Student: A tryptophan sits on one of the target's helices, in a site it shares with leucines and charged side chains. The target is an AMP-binding protein from an unclassified Kitasatospora, and the binder is a nanobody, numbered sequentially along its chain.

Target: MRQRLPWPAADFDRRARRTPDAVALHDGEFMLTYRELATARDRLAVEIGRSRVPRGTLVGLRLGHGWLSVVGILGVRKHGCGYLPLDPRHPAARQHRLLRRAGVRHLLTESPDGLALEHLPTLSGRPVRAPVR

Starting nanobody: QVQLVESGGRLVQTGGSLRLSCAASGDTLGLYGMGWFRQAPGKEREFVAAIIWIGGKTYYADSVAGRFTISRDNAKNTVALQMNSLKPEDTAIYYCAAKYLLSFHGDDDYWGQGTQVTVSS

Backbone model:
């Protein structure tokens, strides 16, 4: 499954402000309201900052769950970064090639203990700065 | 913050079954992994089983795979561990644990007080 939001990323703050207790995500019997998702986003942005990820760069996302990729996208954006979604079904070599070409130095991945942040080898040249949306 | 209360530990015979329960409160559990660890006398605490609340994916230590089943009840905010084919080496204090899944730094782990399981030969 590709990582994507059920709404445009720029609309999330408006939705959370206007209808904080409305359901934003379903996963079977489990649901998250906009308030809960905003809290999760904010906490993740703090975690990304504590890992010293530079603002204005791209963060790779290799996340398998729909809800996890939604929180990942929102958290990365809140921290001030762009994101590069990776399809977990593609071979690892293809994914690494894409990351290297884009100058990505940080990768969010899924582990049995939750999210993990990986630091990728530095490529020649400087990282591409992503616009904050 | 999350509070965890275990129940169900008792003495059982080898080959018997037992169900442990863990009640959780204090936060929305959907972004947590919950599970069980155990510590036998004189040994390190070890992982037993875990469930990711959202989606329900489960994980088991090799030593219990096929014998133990972890499950959740969203309505009751509880996690249960069904333990079958018990062996004396399963004797331990069993701890319920919760880990916030979106933290890289380990600050958001919560533990219950433990419940004693004793398996007699």
């Amino acid at each position: 499954m590709r990582q994507r939001l059920p709404w445009p990323a720029a609309d999330f703050d408006r939705r959370a402000r206007r209808t904080p207790d409305a359901v934003a995500l379903h996963d079977g019997e489990f649901m998250l309201t906009y308030r809960e998702l905003a809290t999760a986003r904010d906490r993740l942005a703090v975690e990304i900052g504590r890992s010293r990820v530079p603002r204005g760069t791209l963060v790779g996302l290799r996340l398998g769950h729909g809800w996890l990729s939604v929180v990942g996208i929102l958290g990365v954006r809140k921290h001030g970064c762009g994101y590069l979604p990776l399809d977990p079904r593609h071979p690892a070599a293809r994914q690494h090639r894409l990351l290297r070409r884009a100058g990505v130095r940080h990768l969010l991945t899924e582990s049995p203990d939750g999210l993990a942040l990986e630091h990728l080898p530095t490529l020649s040249g400087r990282p591409v700065r992503a616009p904050v949306r | 913050q999350v509070q965890l209360v275990e129940s169900g530990g008792r003495l059982v015979q080898t080959g018997g079954s037992l169900r442990l329960s863990c009640a959780a409160s204090g936060d929305t559990l959907g972004l947590y992994g919950m599970g069980w660890f155990r510590q036998a006398p004189g040994k390190e605490r070890e992982f037993v089983a875990a469930i990711i609340w959202i989606g329900g994916k489960t994980y088991y230590a090799d030593s219990v795979a096929g014998r133990f089943t972890i499950s959740r009840d969203n309505a009751k905010n509880t996690v249960a561990l069904q333990m079958n084919s018990l062996k004396p080496e399963d004797t331990a204090i069993y701890y319920c644990a919760a880990k916030y899944l979106l933290s890289f730094h380990g600050d958001d782990d919560y533990w219950g007080q433990g419940t004693q399981v004793t398996v007699s030969s």

Tutor: That is the target's Trp67. All structures and changes in binding here are computed, with none measured. Each variant is compared with the baseline, the best design so far.

Student: Does changing the binder's leucine 101 to asparagine and aspartate 108 to methionine make a weaker or stronger partner?

Tutor: Far weaker, the prediction says. In the starting CDR3 loop, Leu101 rests against target Trp67 and Gly114, while Asp108 forms a salt bridge with target Arg43. The variant cannot be placed reliably, and losing either the hydrophobic contact or the charge could be responsible.

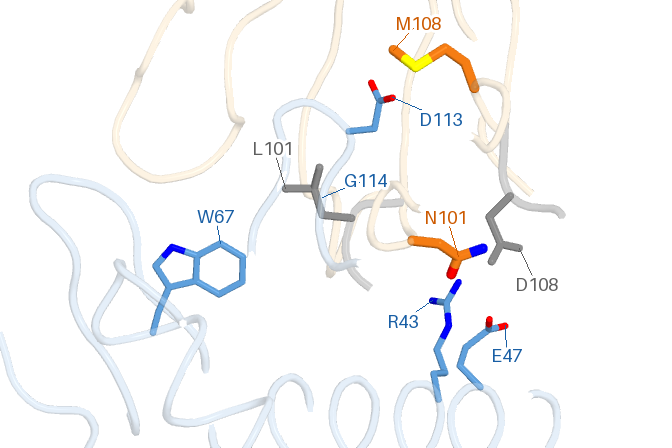
Leucine 101 to asparagine and aspartate 108 to methionine, with old side chains gray, new ones orange, and target Arg43, Glu47 and Trp67 blue. Dashes in these pictures mark polar contacts in a single prediction; a bond that most other predictions lack is treated as absent in the text.

Student: Does leucine 101 to isoleucine, with phenylalanine 104 to leucine, retain, exceed or fall short of baseline binding?

Tutor: It is predicted to exceed it, and both substitutions carry forward. Ile101 keeps the backbone hydrogen bond to target Leu115, and Leu104 occupies the same pocket, lined by target Leu44, Ile48, Leu115 and Leu117. These unchanged contacts explain little, though binder Trp53 newly reaches target Trp67 and Leu68.

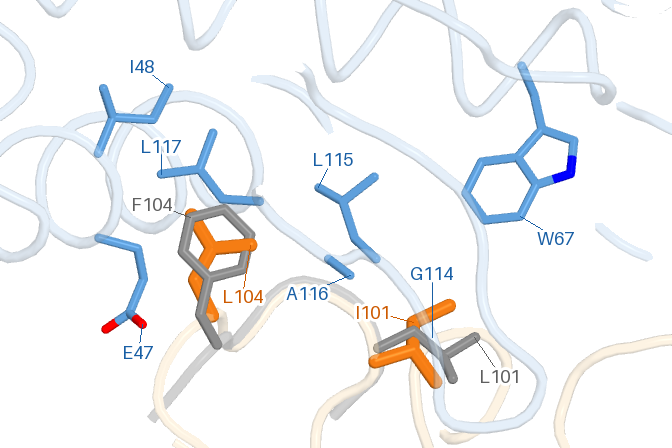
Leucine 101 to isoleucine and phenylalanine 104 to leucine, with target Ile48, Trp67 and Leu115.

Student: Is isoleucine 54 to phenylalanine, with serine 103 to aspartate, enhancing, neutral or detrimental?

Tutor: Neutral for predicted affinity, so neither is kept. In CDR2, Phe54 leans on target His65, which isoleucine only grazes, but Asp103 puts negative charge near target Glu47. The effects may cancel.

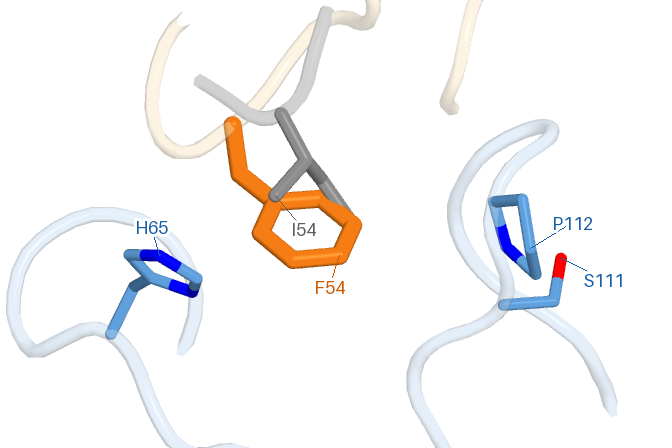
Isoleucine 54 to phenylalanine, with target His65, Ser111 and Pro112.

Student: What does reverting leucine 104 to phenylalanine do to affinity?

Tutor: It leaves computed affinity about the same, and Leu104 stays. Both hydrophobic side chains contact the same pocket residues. This suggests that Ile101 accounts for the earlier gain.

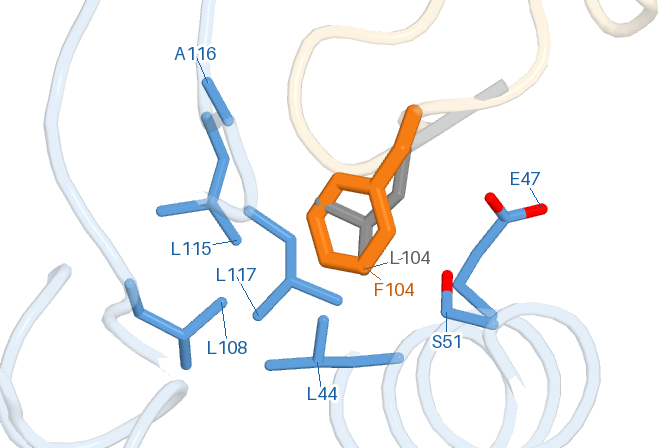
Leucine 104 to phenylalanine, with target Leu44, Glu47, Leu115 and Leu117.

Student: Quick check on serine 103 to proline: gain, loss or wash?

Tutor: A large predicted loss, with no dependable binding arrangement. Ser103 only brushes target Glu47 and Leu115, so its contacts hardly explain this. Proline restricts the backbone and removes its amide hydrogen, possibly distorting the loop between Ile101 and Leu104.

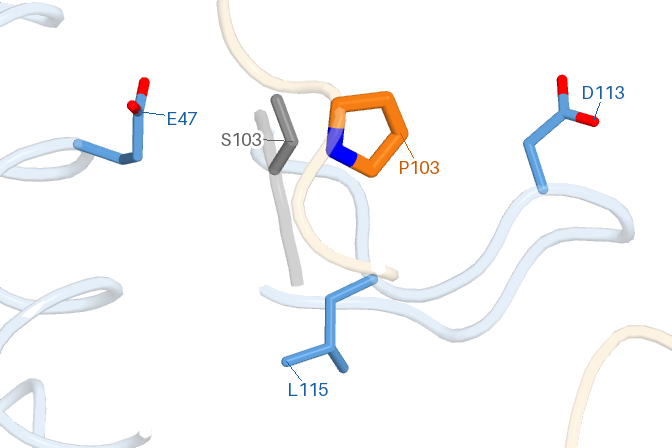
Serine 103 to proline, with target Glu47, Asp113 and Leu115.

Student: Take the binder's aspartate 27 to proline, glycine 30 to glutamine, isoleucine 101 to leucine and leucine 102 to arginine. Weaker or stronger?

Tutor: Much weaker as modelled, and its placement is uncertain. Binder Asp27 gives up the charge that pairs with target Arg43, and arginine replaces a leucine lying against target Ala40 and Leu115. Either could hurt, but the four substitutions cannot be separated.

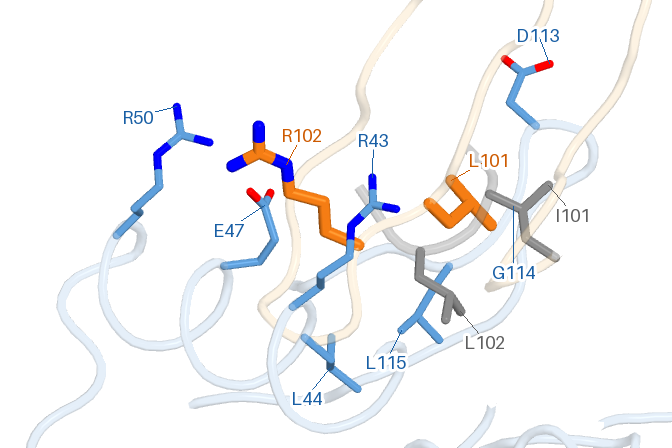
Leucine 102 to arginine and isoleucine 101 to leucine, with target Arg43, Leu44 and Leu115.

Student: Does tyrosine 100 to arginine, with leucine 104 to lysine, match, exceed or fall short of the baseline?

Tutor: Its predicted binding falls far short. The nanobody sits differently, with Arg100 pairing with target Glu47 but approaching the positive Arg50, whereas tyrosine lies against target Arg43. Lys104 is out of the pocket, plausibly because burying a charge among hydrophobic residues is costly.

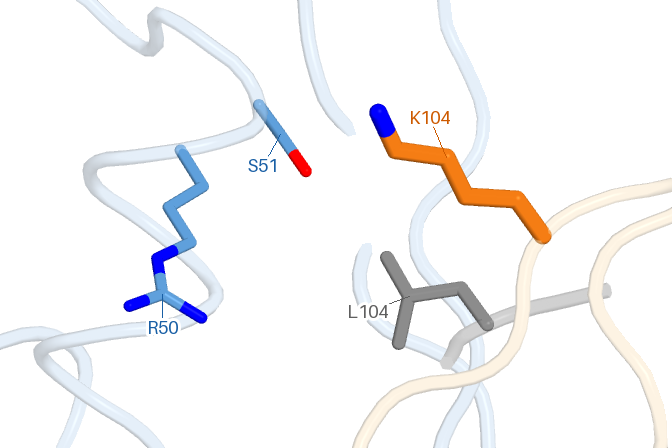
Leucine 104 to lysine, with target Arg50 and Ser51.

Student: How would you classify isoleucine 54 to phenylalanine, lysine 57 to serine, leucine 102 to alanine and aspartate 109 to arginine together?

Tutor: Enhancing, by prediction, and all four enter the baseline. The binder shifts: Phe54 meets target Phe30, Ser57 hydrogen-bonds to target Glu110, and Arg109 forms a salt bridge with target Asp113. The smaller Ala102 trades target Ala40 and Leu115 for Arg43 and Leu44. Binder Asp27 loses its salt bridge, and no single substitution can take credit for the net gain.

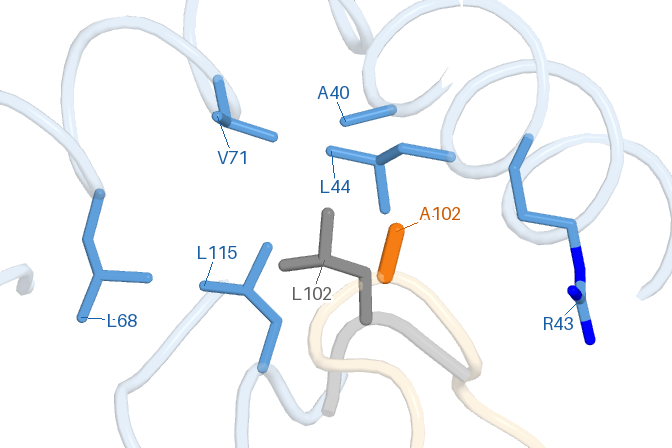
Leucine 102 to alanine, with target Ala40, Arg43, Leu44 and Leu115.

Student: What happens to affinity with glycine 33 to alanine?

Tutor: It is expected to rise, and Ala33 is kept. Glycine at this CDR1 position scarcely reaches target Asp113, whereas alanine's methyl group rests against it, perhaps filling a small gap. Binder Phe54 also gains contact with target Leu25, His26 and Leu32.

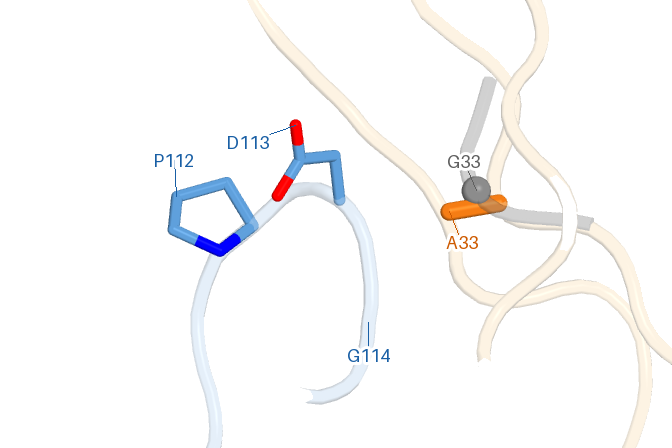
Glycine 33 to alanine, with target Pro112, Asp113 and Gly114.

Student: Serine 57 to proline plus isoleucine 101 to leucine: gain, loss or wash?

Tutor: A large loss in modelled binding. Leu101 keeps the backbone bond but loses target Val71, and binder Phe54 loses target Leu25 and His26. Residue 57 makes little contact either way, so proline may act by reshaping CDR2, though its share is unknown.

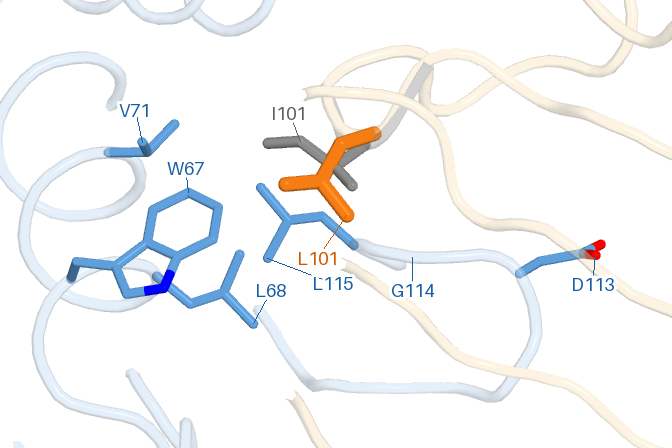
Isoleucine 101 to leucine, with target Trp67, Leu68, Val71 and Leu115.

Student: Is the isoleucine 52 to tyrosine variant a weaker or stronger partner?

Tutor: Stronger, the prediction suggests, and it becomes the baseline. Tyrosine keeps this CDR2 position's contact with target Trp67, adds Leu68 and Gly114, and hydrogen-bonds to the target backbone at Ser111 and Gly114. A ring tipped with a hydroxyl seems well suited to a hydrophobic patch bordered by exposed backbone.

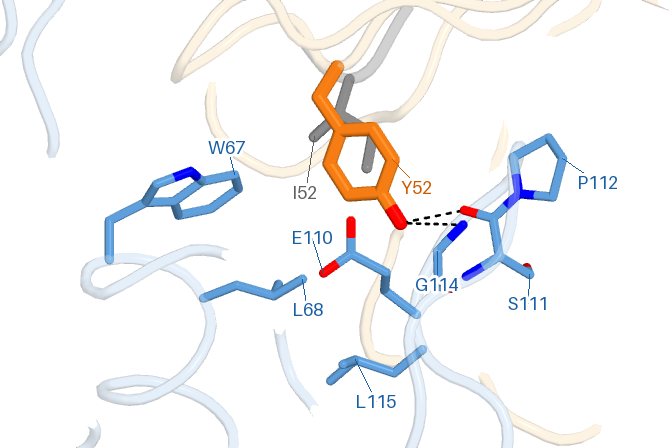
Isoleucine 52 to tyrosine, with target Trp67, Leu68, Ser111 and Gly114.

Student: How does isoleucine 101 to tryptophan, with alanine 102 to tyrosine, compare with that baseline?

Tutor: It falls short in computed binding. Trp101 reaches target Ala40 and Val71 but loses Gly114, while Tyr102 loses target Leu44. Binder Tyr100 also loses its hydrogen bond to the target's Ala40 backbone, so two large rings may crowd this stretch.

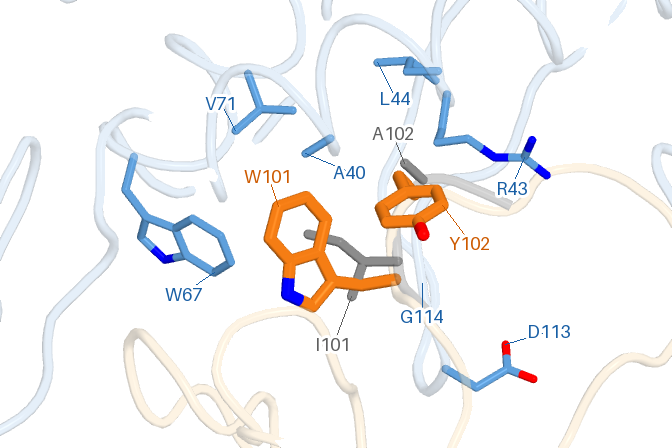
Isoleucine 101 to tryptophan and alanine 102 to tyrosine, with target Ala40, Arg43, Trp67 and Val71.

Student: Is phenylalanine 54 to tyrosine enhancing, neutral or detrimental?

Tutor: Neutral in the prediction, so Phe54 stays. Either ring contacts target Leu25 through Asp27, Phe30 through Leu32, and Trp67. Tyrosine adds hydrogen bonds to the target backbone at His26 and Asp27, which may only repay the cost of shedding water.

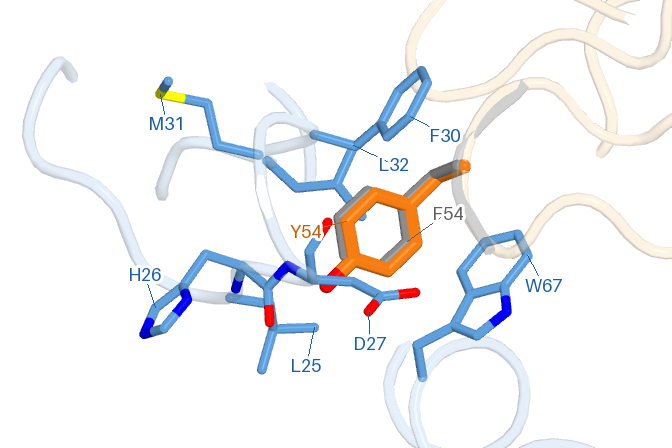
Phenylalanine 54 to tyrosine, with target His26, Asp27, Phe30 and Trp67.

Student: What does aspartate 108 to tyrosine do to affinity?

Tutor: It sharply reduces predicted affinity. The salt bridge to target Arg43 disappears, the binder shifts, and Tyr108 merely skims target Asp113. Negative charge here probably helps position CDR3, which also fits the earlier variant containing Met108.

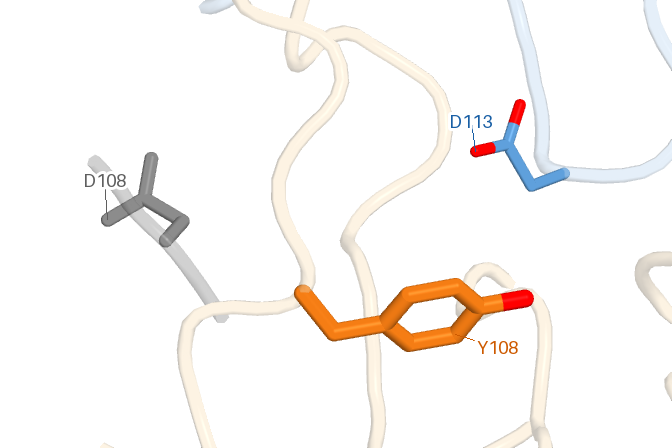
Aspartate 108 to tyrosine, with target Asp113.

Student: Leucine 31 to isoleucine: gain, loss or wash?

Tutor: A large computed loss, so the baseline stands. Leu31 in CDR1 nestles against target Leu32 and Glu36, while isoleucine makes no lasting contact. Branching closer to the backbone may spoil the fit despite the similar chemistry.

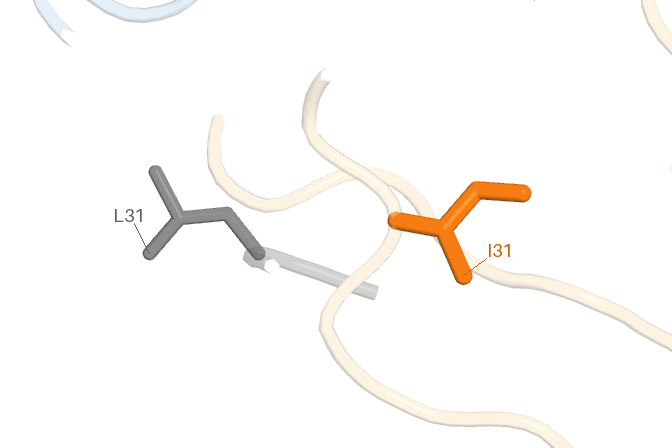
Leucine 31 to isoleucine in the binder.

Student: Which design is best overall?

Tutor: The baseline that gains Tyr52, which is predicted to bind far better than the start. It also carries Ala33, Phe54, Ser57, Ile101, Ala102, Leu104 and Arg109.

Its sequence: QVQLVESGGRLVQTGGSLRLSCAASGDTLGLYAMGWFRQAPGKEREFVAAIYWFGGSTYYADSVAGRFTISRDNAKNTVALQMNSLKPEDTAIYYCAAKYIASLHGDDRYWGQGTQVTVSS

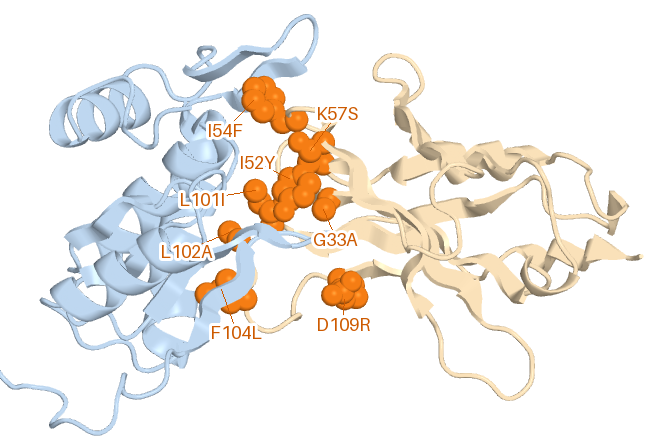
The whole final complex, with the target pale blue, the binder pale orange, and side chains that differ from the start as orange spheres.

Student: So what does this target want from a binder?

Tutor: The predictions favor well-fitted hydrophobic side chains around target Trp67: tyrosine at binder position 52, phenylalanine or tyrosine at 54, and isoleucine at 101, whose backbone pairs with target Leu115. They favor leucine or phenylalanine at 104 for the pocket, leucine at 31, alanine at 33, and aspartate at 108 facing target Arg43. Binder Ser57, Ala102 and Arg109 have support only as part of a group.

They argue against proline at 103, isoleucine at 31 and tyrosine at 108. Less certainly, because the substitutions come in combinations, they also disfavor proline at 57, asparagine at 101, positive charge at 102 or 104, and paired bulky rings at 101 and 102.